# Reading the interface of a phosphatase minibinder

An arginine on a loop of a bacterial phosphatase meets several side chains of a 73-residue helical minibinder, offering both a positive charge and a long stem to rest against. Nothing here has been made or assayed: all structures and binding effects are computed.

Target sequence: MIEIYENLFIGNQYDFENNIRNRFDWATVHACKEPYHRILLGYKSRGAPKNHPEYFFAERGNRLYLNLIDTEDPKYIPEVIINKALEFITSKIINHKTLVHCNQGESRSPVIGLLYLASIGYFDKVTFNEAENKYKSLYKFYNPKNGIRTFAINNWYKYIKMGE

Starting binder: NSDAEHLIKTLRKKLAAAPPGSDEHRTVEEALALMEKVKRGEATDADYKRAVEVLDRVDEDLAAIFDDWLQDQ

Structure prediction before any mutation:
Amino acid sequence: MIEIYENLFIGNQYDFENNIRNRFDWATVHACKEPYHRILLGYKSRGAPKNHPEYFFAERGNRLYLNLIDTEDPKYIPEVIINKALEFITSKIINHKTLVHCNQGESRSPVIGLLYLASIGYFDKVTFNEAENKYKSLYKFYNPKNGIRTFAINNWYKYIKMGE
Amino acid sequence: NSDAEHLIKTLRKKLAAAPPGSDEHRTVEEALALMEKVKRGEATDADYKRAVEVLDRVDEDLAAIFDDWLQDQ
């Protein structure tokens, strides 16, 4: 896992499993539906029950469980999930080292890290492409699928504006 | 309908990338054939059950999209 900002770490599933699973003084965002959201809510199907109140996400103390998949189409990336992740990081990072991870640590978790930095003004009102190029120096495993990358492009103005 | 089109588009890319003659290629090819039946409105209950199984072997995120779509039907 890589510390991209003070107390903010981006990584993969093994970074969590090997280092954080038993560290309750850390905050964690499980930026992947499998297996964490599925096991927590107890559903057996690959799709979560749409009528469940925690369909989009579930919060348990210092852990946030996202129903977040990694696809080629941004329509499968709900804004409410991304916004909850950024709110959770903001609330936890003051007092807790915080890991945002997905399965491979290449797509979902790195893009959430990028959007968080935009939301706090880290990038000084640059374009998405300029911020993305800078971000590759902070997180060398950055390799997003088109779904979450296009989501970030389409919503860039919102997150960069938050950082003003 | 747009979910079936997205699945078909994604499966076509996976088919083109899969090694010819591989188990992966055959699995993606079956998934694509089943999704084409779904798009045409020709899928049977057995076809839907098989599609869930085959999509899960291809990509768990595609299986999640299909399951979400089935809940809307």

That arginine, target Arg46, faces binder helices 3 and 4, while target Tyr76 meets helices 1 and 4. Each step makes substitutions in the binder and is compared with the parent sequence, the best design so far.

## Step 1: S2G+D3E+I65M+D68L

What happens when both ends of the binder change?

Prediction: The variant ranks far worse, with no reliable pose. In the parent, Ser2 and Asp3 bond to target Lys75, Ile65 rests on target Ile69, Thr71 and Tyr76, and Asp68 bonds to target Lys50 and Tyr55. Any of these may be disturbed.

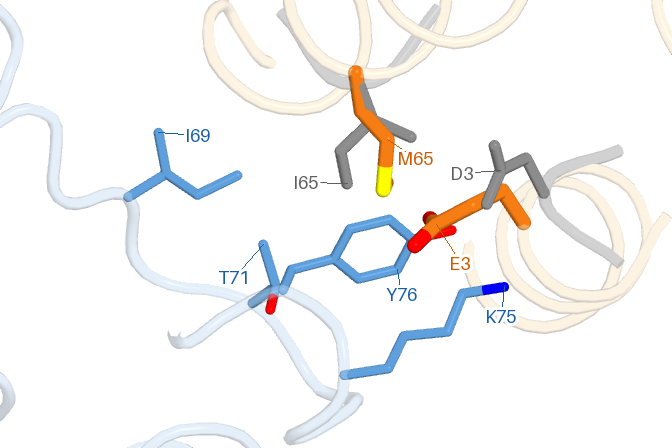
D3E+I65M overlaid on the parent pose near target Ile69, Lys75 and Tyr76, with old side chains gray, new ones orange and target residues blue. In every panel, a dashed line is a polar contact in that particular model; the description keeps to bonds found in a majority of the models.

## Step 2: A63D+D67T

Can an aspartate move one turn along helix 4?

Prediction: The pair is very harmful, leaving the binder's placement uncertain. Ala63 had touched target Arg46, and Asp67 had hydrogen-bonded to the target backbone at Arg46 and Gly47. A relocated charge may not reproduce that geometry.

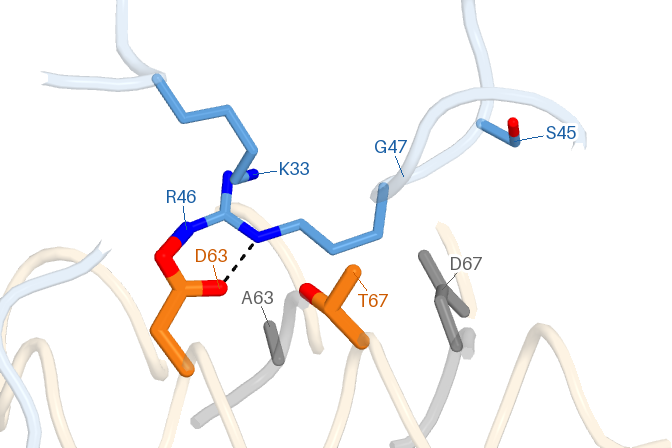
A63D+D67T beside target Arg46 and Gly47.

## Step 3: D61I+D67Y+Q71D+D72Q

How exchangeable are the polar residues of helix 4?

Prediction: This set ranks far worse, and no dependable complex emerges. It replaces three hydrogen-bond partners of the target backbone, plus Asp72, which formed a salt bridge with target Lys50.

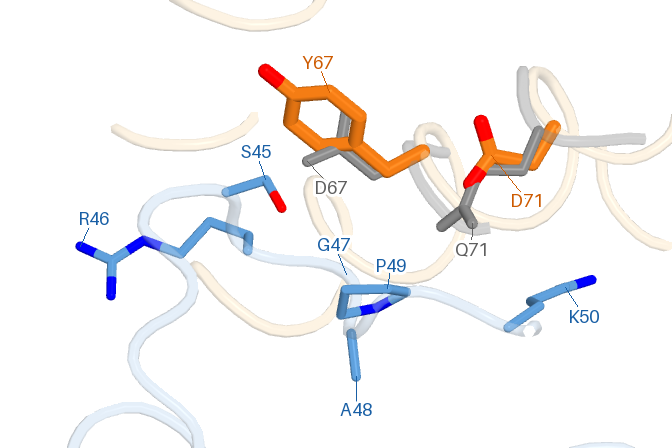
D67Y+Q71D overlaid on the parent pose along target Ser45 to Lys50.

## Step 4: H6Y+D56Q+D67W+D72S

What if three acids become neutral and histidine becomes tyrosine?

Prediction: The combination is very harmful. Tyr6 gains a hydrogen bond to the target's Glu72 backbone, but Trp67 trades backbone bonds for packing. Salt bridges vanish from binder positions 56 and 60 to target Arg46, and from 72 to target Lys50, suggesting that charge pairing matters.

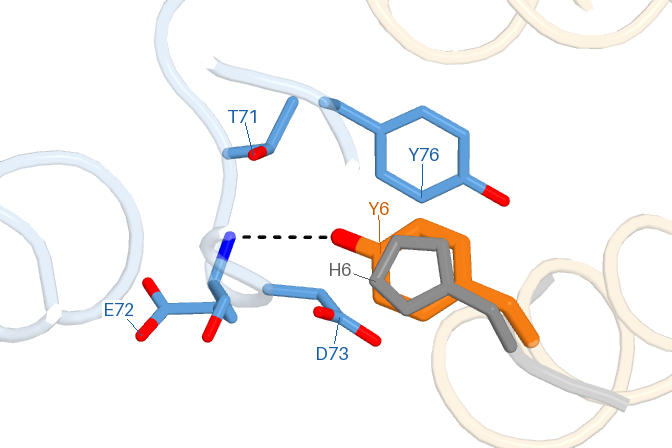
H6Y beside target Glu72, Asp73 and Tyr76.

## Step 5: D61Y

Does a ring suit position 61, early in helix 4?

Prediction: D61Y ranks far worse and has no clear pose. Asp61 lay against target Ile69 and hydrogen-bonded to the backbone of target Asp70, a fit that probably requires a short polar side chain.

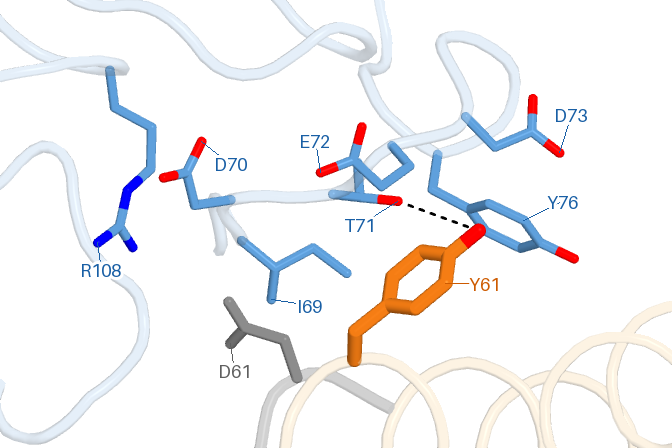
D61Y near target Ile69, Asp70 and Arg108.

## Step 6: D59I

How does the loop before helix 4 respond to isoleucine?

Prediction: D59I is very harmful, and the modelled complex becomes unreliable. Asp59 only grazed target Lys145, so its contacts do not explain this.

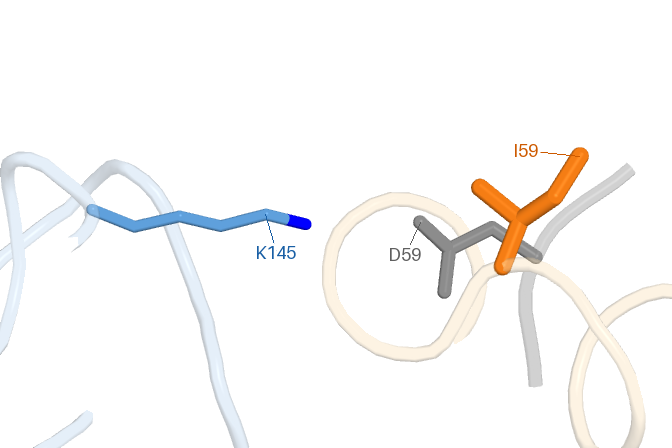
D59I near target Lys145.

## Step 7: S2A+E60D+A63I+D67S

What follows from shrinking three side chains and enlarging another?

Prediction: The result ranks far worse. Ile63 still touches target Arg46, but Asp60 lacks the salt bridge to it. Ser67 loses the hydrogen bonds to the target backbone, and Ala2 the one to target Lys75.

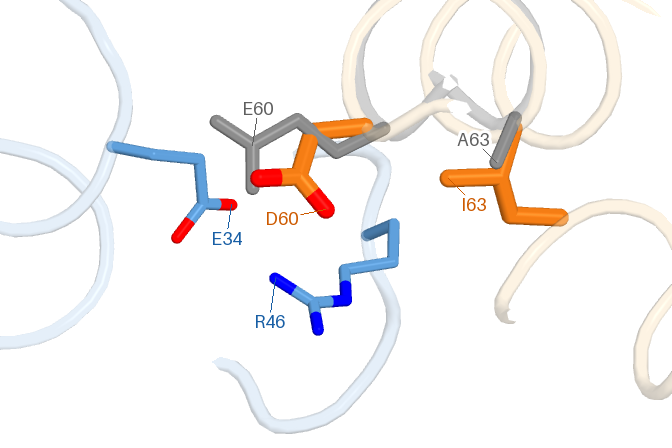
E60D+A63I beside target Glu34 and Arg46.

## Step 8: D67F

Is phenylalanine a match for position 67?

Prediction: On its own, D67F is very harmful. The ring lies against target Ser45 and Gly47 but cannot make aspartate's backbone hydrogen bonds. Packing appears to be a poor replacement here.

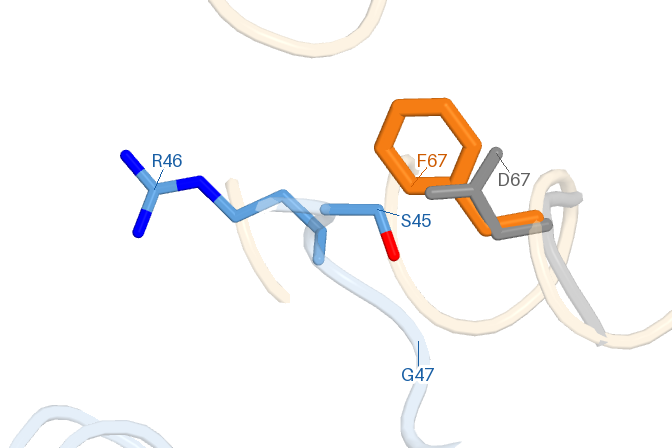
D67F beside target Ser45, Arg46 and Gly47.

## Step 9: H6F+D23P

What do phenylalanine in helix 1 and proline in helix 2 bring?

Prediction: The pair ranks better and enters the parent sequence. Phe6 keeps histidine's contacts with target Asp73 and Tyr76 but leaves target Glu72, while Asp67 gains packing against target Gly47. A nonpolar ring may suit the target's tyrosine, though Pro23, with no steady target contact, could also contribute.

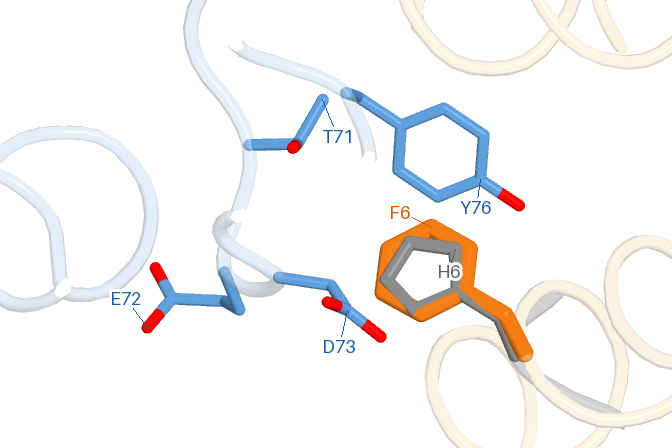
H6F beside target Glu72, Asp73 and Tyr76.

## Step 10: A63Y

Does a larger side chain suit position 63?

Prediction: A63Y ranks far worse, with no trustworthy pose. Alanine's methyl group sat against target Arg46, where tyrosine may lack room.

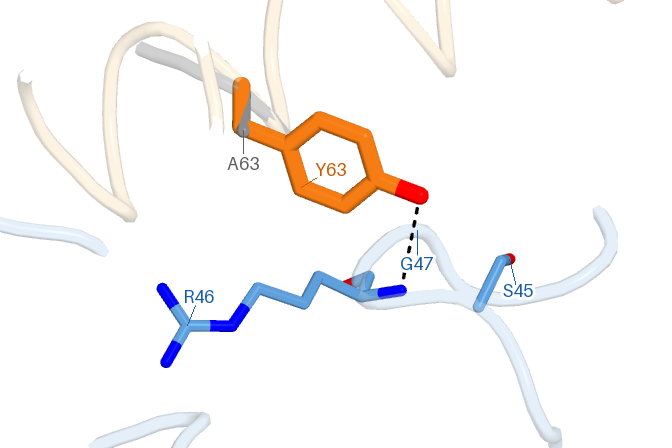
A63Y near target Ser45, Arg46 and Gly47.

## Step 11: D68E

What does one extra methylene do at position 68?

Prediction: D68E is helpful and is carried forward. Glu68 gives up a backbone hydrogen bond with target Lys50, keeps the bond to target Tyr55 and adds one to the target's Ala48 backbone. It also gains packing against target Gly47 and Tyr55, probably through its longer reach.

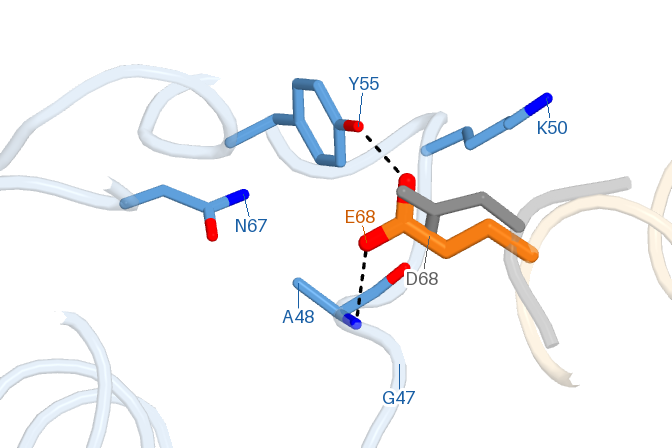
D68E among target Gly47, Ala48, Lys50 and Tyr55.

## Step 12: D56W+A64W+D67H+E68W

How do four rings fare along the target's arginine loop?

Prediction: They rank far worse, and the binder finds no convincing position. Three acids that bonded to the target disappear, and tryptophan replaces the small Ala64 beside target Arg46. Crowding and lost bonds are both plausible causes.

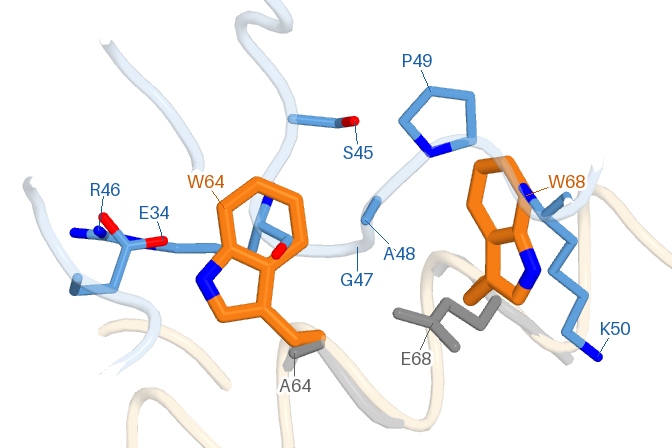
A64W+E68W overlaid on the parent pose near target Arg46 and Lys50.

## Step 13: D61E+D67A

Can one aspartate lengthen while another becomes alanine?

Prediction: These substitutions are very harmful, leaving the pose unresolved. Both aspartates bonded to the target backbone. Alanine's side chain cannot do so, and glutamate may overshoot target Asp70.

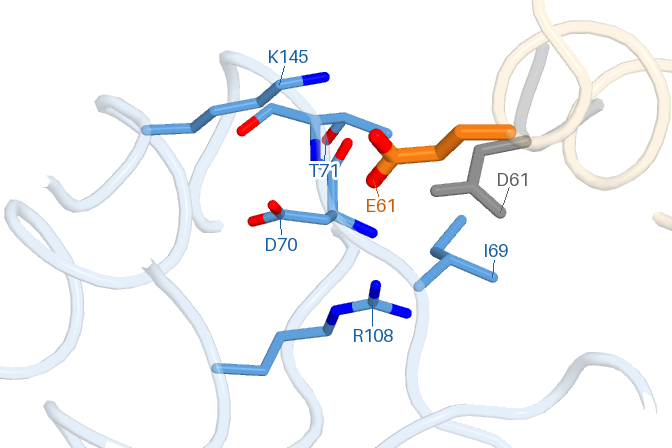
D61E overlaid on the parent pose near target Ile69 and Asp70.

## Step 14: D59P

What if proline stiffens the loop before helix 4?

Prediction: D59P ranks far worse. Beyond losing a faint contact with target Lys145, it rearranges packing on target Arg46: binder residues 56, 60 and 64 give way to 55 and 67. This suggests that the loop helps position the adjoining helices.

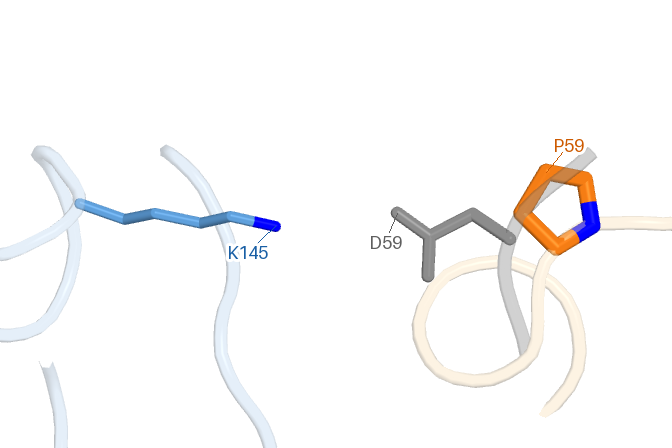
D59P near target Lys145.

## Step 15: A4V+P19K+Y48K+E60V

How does valine at position 60 fare alongside three substitutions outside the interface?

Prediction: The variant ranks better and becomes the parent sequence. Val60 keeps glutamate's packing against target Glu34 and Arg46 without its salt bridge, while Asp59 gains one with target Lys145. Ala64 loses its packing, and Asp67 and Glu68 each lose a bond to the target backbone. Removing an acid near target Glu34 may help, but no substitution is isolated.

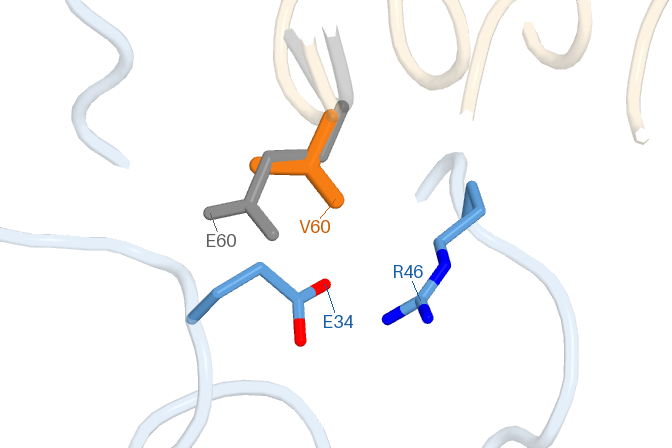
E60V beside target Glu34 and Arg46.

## Step 16: I65K

Can lysine take isoleucine's place in helix 4?

Prediction: I65K is very harmful and yields no credible pose. Ile65 nestled against target Ile69 and Tyr76, a largely nonpolar patch where burying a charge is probably costly.

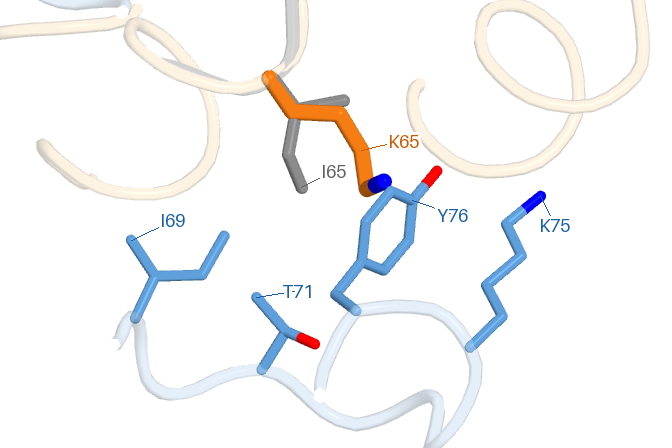
I65K overlaid on the parent pose near target Ile69 and Tyr76.

## Step 17: F6M+V60L

Do other hydrophobic shapes serve at positions 6 and 60?

Prediction: This pair ranks worse. Met6 keeps target Tyr76 but loses target Asp73, and Leu60 keeps target Glu34 but loses target Arg46. Shape seems to count as well as hydrophobicity.

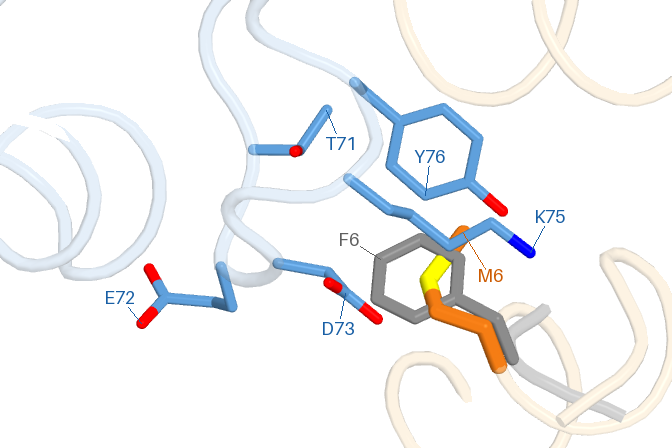
F6M beside target Asp73 and Tyr76.

## Step 18: S2D+A64D+E68D+Q71N

What comes of adding two acids and shortening two side chains?

Prediction: Together they are very harmful. Asp64 forms salt bridges with target Lys33 and Arg46 but sits near the like charge of target Glu34. Asp68 pairs with target Lys50 but loses target Tyr55, and Asn71 loses both bonds to the target backbone. The new salt bridges apparently fail to compensate.

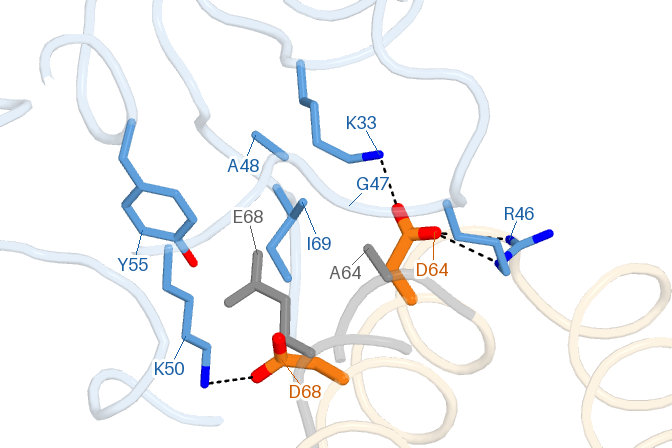
A64D+E68D near target Lys33, Arg46, Lys50 and Tyr55.

## Step 19: N1W+D3E+D61N+I65L

How do three conservative substitutions and a terminal tryptophan add up?

Prediction: They rank far worse. Asn61 and Leu65 preserve their contacts, but Trp1 and Glu3 lose the bonds to target Lys75, and Glu3 also the hydrogen bond to target Tyr76. Asp59's bridge to target Lys145 goes too. These polar losses are the likelier cause.

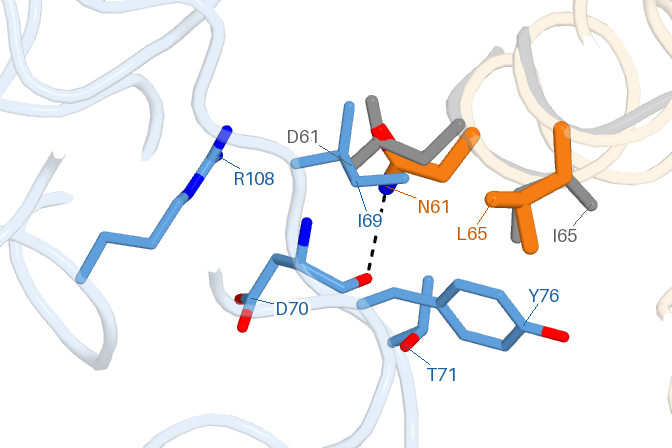
D61N+I65L beside target Ile69, Asp70 and Tyr76.

## The final design and what the target wants

The best design carries A4V+H6F+P19K+D23P+Y48K+E60V+D68E and, in the predictions, ranks far better than the start, with a confidently modelled interface.

Final binder: NSDVEFLIKTLRKKLAAAKPGSPEHRTVEEALALMEKVKRGEATDADKKRAVEVLDRVDVDLAAIFDEWLQDQ

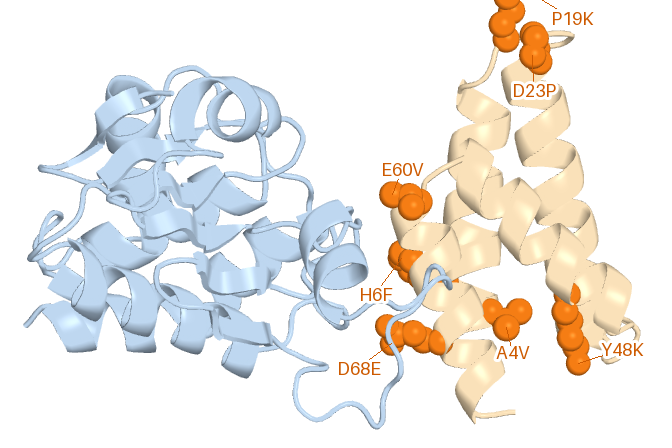
The final complex, with the target pale blue, the binder pale orange and substituted side chains as orange spheres.

The predictions favor a binder whose helix 4 hydrogen-bonds to the target's loops: Asp61, Asp67 and Gln71 to their backbone, and the longer acid Glu68 to target Tyr55. Binder aspartates at 3, 56, 59 and 72 pair with target Lys75, Arg46, Lys145 and Lys50, respectively.

For packing, they favor Phe6 and a nonpolar residue at 65 against target Tyr76, and compact Val60 and Ala63 against target Arg46, although Phe6 and Val60 are supported only in combinations. They disfavor rings at binder positions 61, 63 and 67, lysine at 65, and isoleucine or proline at 59.